Student: The target is a NarL/FixJ family DNA-binding response regulator from Cytophagales, containing REC and HTH domains.

Target sequence: MSTIRIIIADDHQLFRNGLRALLLAQESVEIVGEAETGEALLNQLATTKADIILLDISLPDKSGLDILPLVREKYPDTKCIMLTMHEELQYVKESLKKGASGYLLKDTSENELREAIRGVYLGKRHFKNKISELLLEDMSGPGSPSPILSEREIEIVKMVAEGKITKEIADKLFISVRTVETHRSRIMKKLGAANASEMINAAYRRKLI

Starting minibinder: MTQAEIFRELLRRMRGLFRRMREEYRRFREEHADNPDPAEYEREYQMLQARTQRRFAEIYEELKRQ

Tutor: All structures and binding outcomes here are computed predictions, not measurements.

Student: What happens with R19N and Q49T in the binder?

Tutor: The design ranks far worse than its parent, the starting sequence. There, R19 forms a salt bridge with target D107, and Q49 rests against target H12. The variant has no reliable pose, so its contacts are unknown and neither substitution can be singled out.

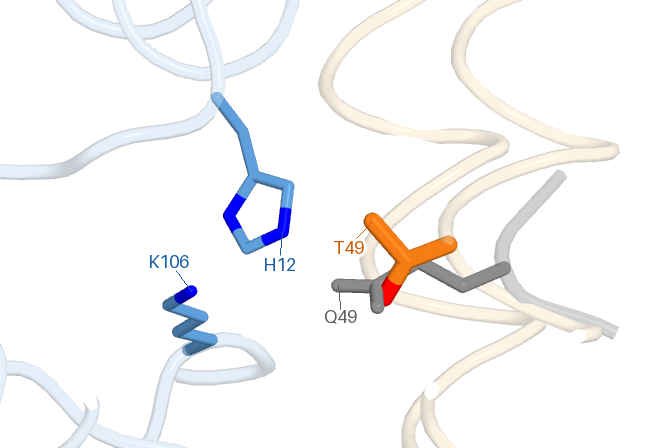
Q49T near target H12 and K106, with the old side chain gray, the new one orange and target residues blue. The close-ups each come from a single predicted structure, whose polar contacts are dashed; a bond that most other predictions lack is treated as absent in the text.

Student: What about R29N alone?

Tutor: It is a far poorer predicted binder. R29, on the binder's first helix, pairs with target E87 and E88. The model cannot place the variant with confidence, but a short, neutral asparagine would presumably give up those salt bridges.

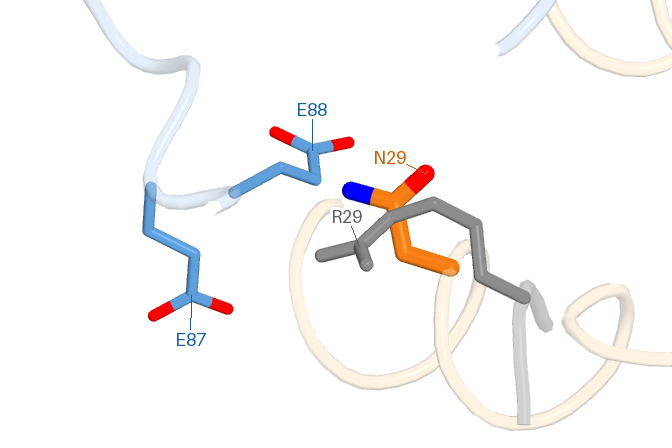
R29N laid onto the parent's pose, beside target E87 and E88.

Student: And R15E?

Tutor: That is predicted to be very damaging. R15 only grazes the target stretch from D107 to E110, and the variant's pose is uncertain. Contacts alone explain little, though glutamate may be repelled by those acidic residues.

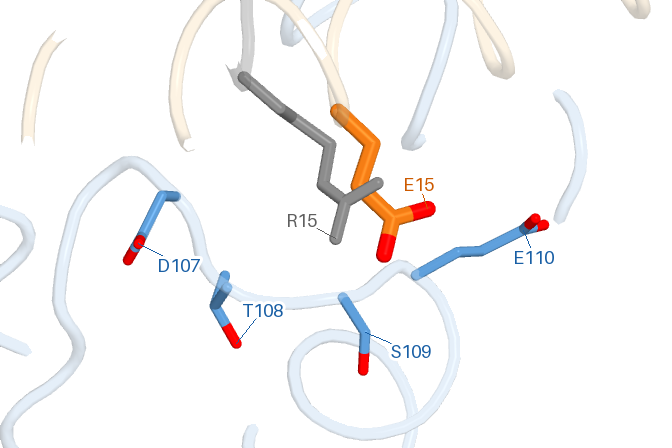
R15E with target D107, T108, S109 and E110.

Student: How do F7E and Y41D fare together?

Tutor: They are predicted to be tolerated, with no gain, so the parent stays. F7 lies against target A21, whereas E7 meets target N17 in a shifted pose. Binder R8 picks up A21, while R29 loses its bridge to target E87, so the changes may offset each other. Position 41 makes no lasting contact either way.

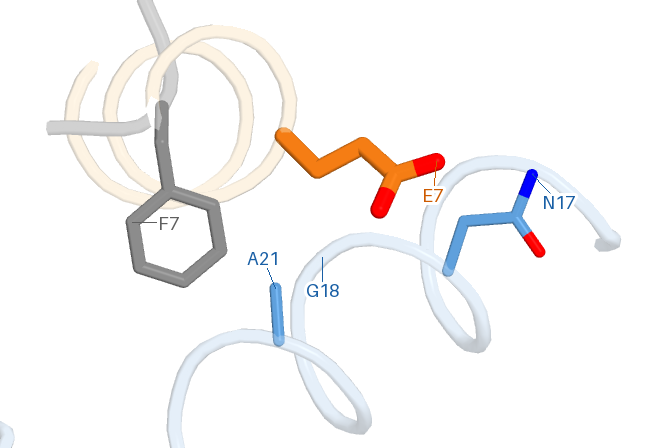
F7E near target N17, G18 and A21, with the parent laid onto the new pose.

Student: What of F18L with M21Y?

Tutor: By the model, this design is much less likely to bind. In the parent, F18 nestles against target F15, K106 and D107, and M21 against target M85. Shrinking one side chain while enlarging its neighbour may spoil the fit, but there is no dependable pose to check.

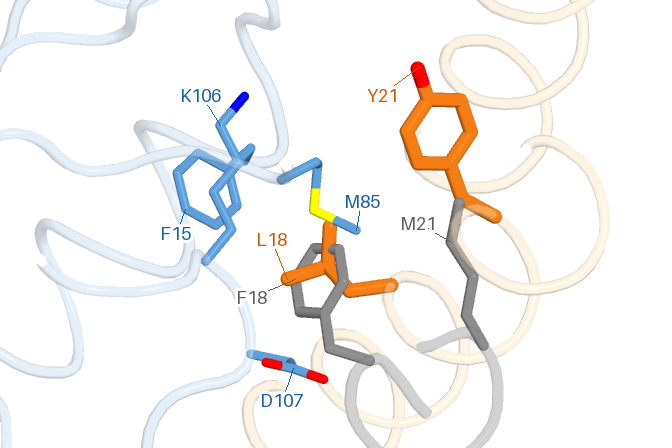
F18L and M21Y with target F15, M85, K106 and D107.

Student: What does R26Y do?

Tutor: It ranks worse. R26 forms a salt bridge with target E87; tyrosine instead hydrogen-bonds to that residue's backbone and to target E88. The pose shifts, and binder R29 reaches target Y204 and I209 but loses its own bridge to E87. The new contacts apparently do not replace the charge pairing.

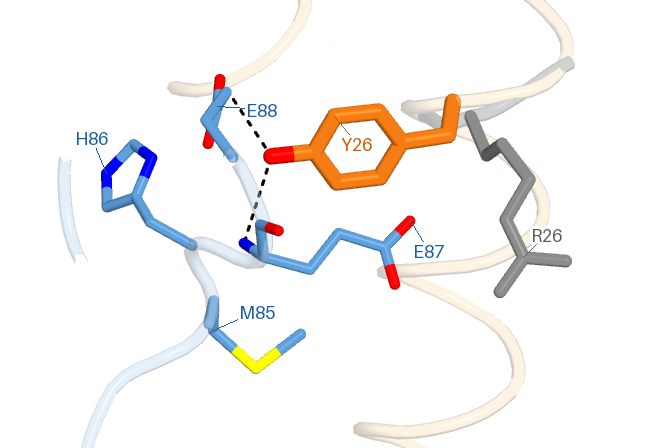
R26Y near target M85, H86, E87 and E88, with the parent laid onto the new pose.

Student: And F7Y with R27A?

Tutor: This is a better predicted binder, and it becomes the parent. The pose shifts, and Y7 keeps the contact with target A21 while adding packing and a hydrogen bond to target N17. A ring with a polar tip plausibly suits that mixed surface. Position 27 has no steady contact before or after, but its contribution cannot be separated.

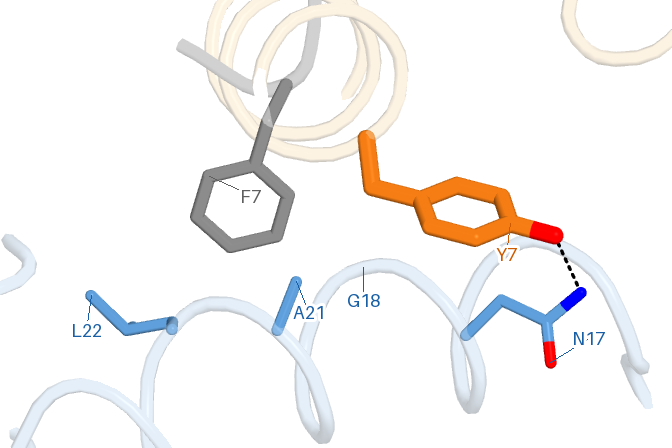
F7Y with target N17, G18, A21 and L22.

Student: From that parent, what do L10F and R22M give?

Tutor: A design that ranks far worse. L10 touches target L14, while R22 lies against target L105 and bridges target E87 and D107. Methionine cannot form those salt bridges, and phenylalanine may crowd L14. Without a trustworthy pose, either explanation remains open.

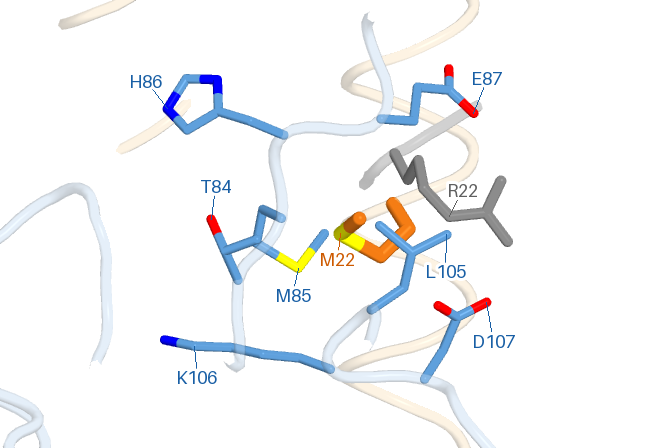
R22M laid onto the parent's pose, near target M85, E87, L105 and D107.

Student: How about P38I?

Tutor: It ranks about the same and is not carried forward. Neither proline nor isoleucine at this spot on the second helix holds a contact with the target, which probably explains the indifference.

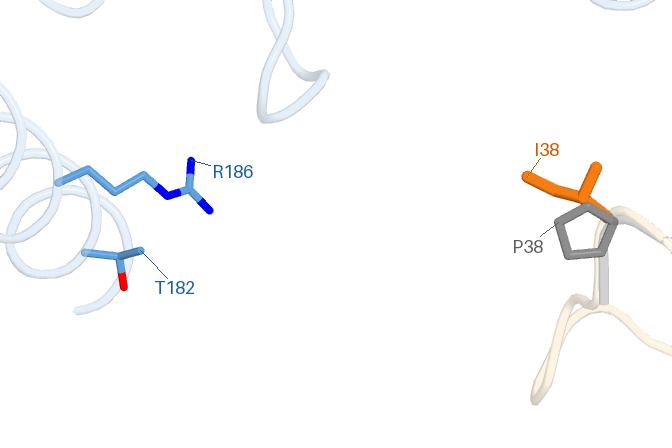
P38I with target T182 and R186.

Student: What follows from R15K and R26H?

Tutor: The pair is predicted to be very damaging. In this parent, R15 bridges to target E110. Lysine stays against target D107 but trades that bridge for a hydrogen bond to the backbone of target T108. H26 scarcely reaches target E87, and binder R29 also loses its bridge there, while F18 slips off D107. Arginine's reach may matter as well as its charge.

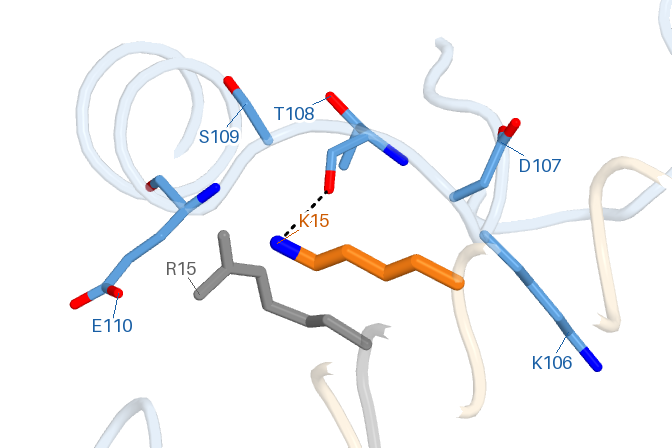
R15K with target K106, D107, T108, S109 and E110.

Student: And R29W with P38T?

Tutor: That makes a much poorer predicted binder. Tryptophan only brushes target E88, where arginine paired with both E87 and E88, and binder R15 loses its bridge to target E110. Position 38 still makes no steady contact. Together with R29N, this points to a need for positive charge at 29.

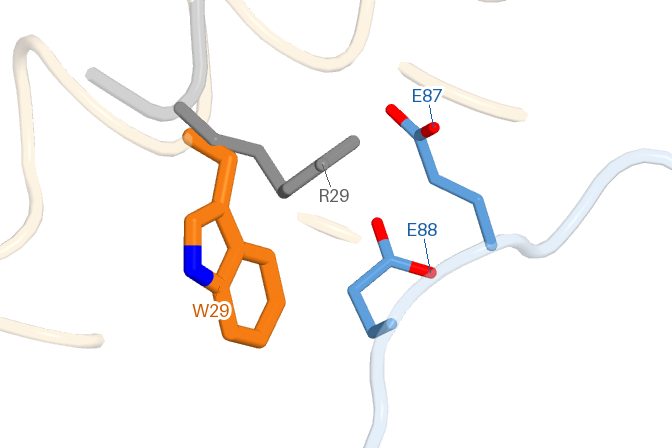
R29W beside target E87 and E88.

Student: What happens with Y45F and Q49K?

Tutor: The design ranks better and becomes the parent. On the second helix, Q49 leaned on target H12; K49 instead forms a salt bridge with target D11 and a hydrogen bond to the backbone of target S58. F45 keeps tyrosine's packing on target M85 and H86, though not on S58, and binder F56 now meets H12. The new charge pair is a plausible cause, but neither substitution appears alone.

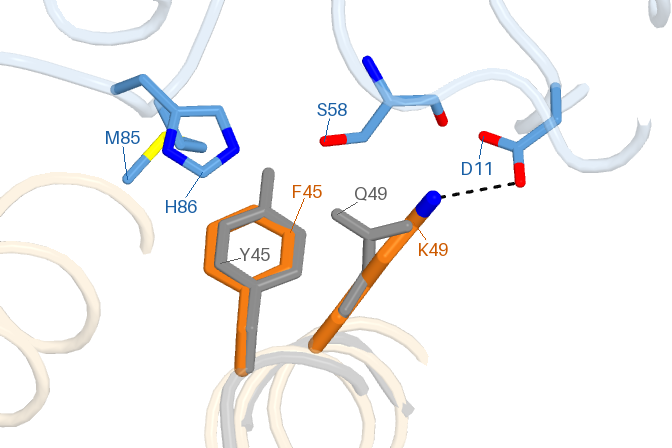
Y45F and Q49K near target D11, S58, M85 and H86, with the parent laid onto the new pose.

Student: What about R8K?

Tutor: It is predicted to be tolerated, without advantage, so R8 stays. Arginine rests on target A21, whereas lysine only skims A21 and A25. The pose shifts, and binder R15 settles against target E110. The packing at position 8 seems to matter little.

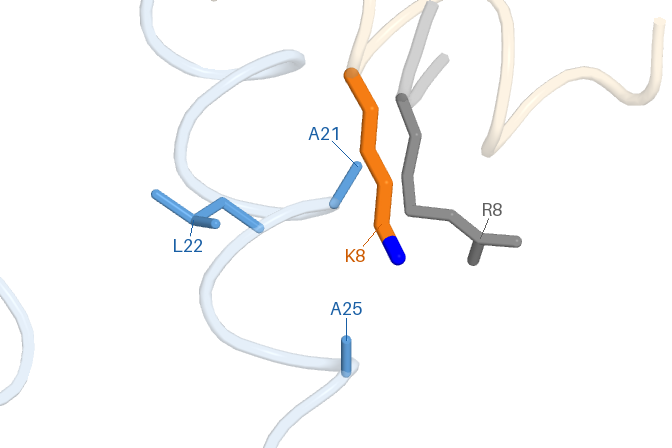
R8K with target A21, L22 and A25.

Student: How do F18W and A57E do?

Tutor: The design is less likely to bind, by the model. W18 retains phenylalanine's contacts with target F15, M85 and K106 but loses D107, and binder R8 leaves target A21. E57 presses on target L14, which alanine hardly reached. The larger ring may fit less well, or a carboxylate may be unwelcome beside leucine.

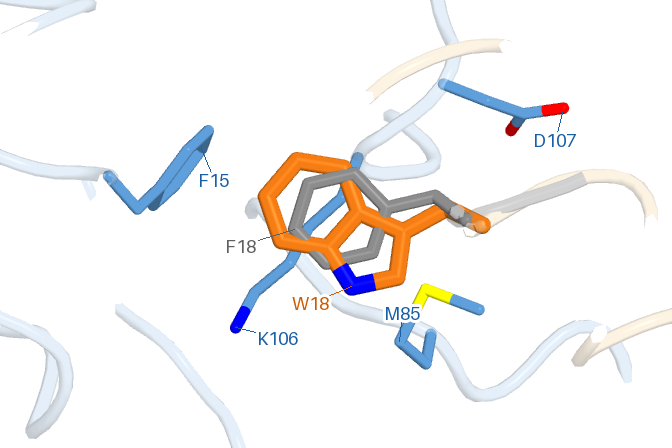
F18W with target F15, M85, K106 and D107.

Student: And R26K with F56K?

Tutor: It ranks far worse. The parent has R26 paired with target E87 and F56 against target H12, while the variant cannot be placed reliably. Lysine might fall short at 26 or bring an unfavorable charge to 56.

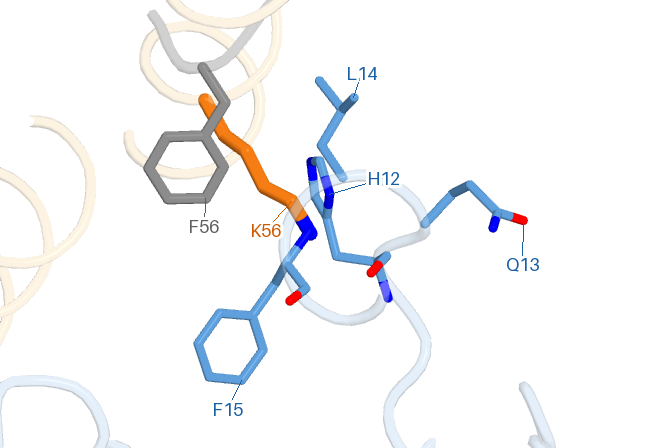
F56K laid onto the parent's pose, near target H12, Q13, L14 and F15.

Student: What does F56A do alone?

Tutor: It is predicted to be advantageous and is kept. Alanine makes only glancing contact with target H12 and L14, and binder M14 moves from L14 onto H12, which F56 had touched. Removing the ring may let M14 settle better. Losing that ring is therefore unlikely, by itself, to explain the previous design's result.

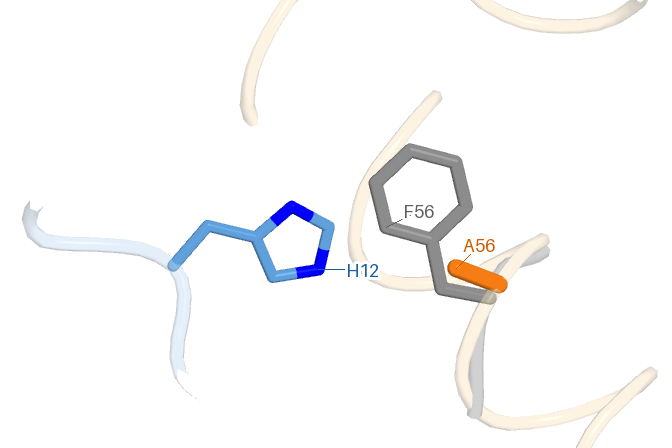
F56A beside target H12, with the parent laid onto the new pose.

Student: Which design is best overall?

Tutor: The one carrying F7Y, R27A, Y45F, Q49K and F56A. It is a far better predicted binder than the start, with a confidently modelled interface.

Its sequence: MTQAEIYRELLRRMRGLFRRMREEYRAFREEHADNPDPAEYEREFQMLKARTQRRAAEIYEELKRQ

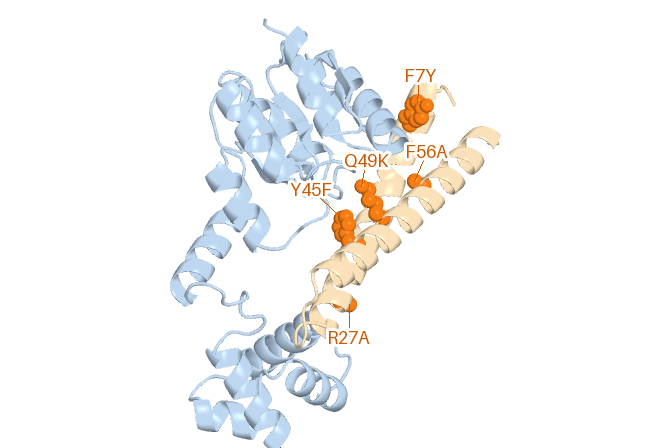
The whole final complex, with the target pale blue, the binder pale orange and side chains that differ from the start as orange spheres.

Student: So what does this target want from a binder?

Tutor: The predictions favor arginines along the first helix, facing the target's acidic loops: R22 between E87 and D107, R26 at E87, R29 at E87 and E88, and R15 and R19 against D107.

Beside them, they favor a hydrophobic face. Binder L10 and Y60 cover target L14, L11 lies among target F15, G18, L19 and L22, and M14 meets target H12 and F15. Binder F18, M21 and F45 gather around target M85.

At the edges, the favored design has tyrosine at 7 to hydrogen-bond with target N17 and lysine at 49 to pair with target D11, though each arrives with a second substitution. A small side chain is preferred at 56, while 8, 38 and 41 appear permissive.

The predictions argue against an acidic residue at 15 and neutral replacements at 26 or 29. Less certainly, since the evidence comes from paired substitutions, they also disfavor removing the charge at 19 or 22, resizing F18, or treating lysine as equivalent to arginine at 15 and 26.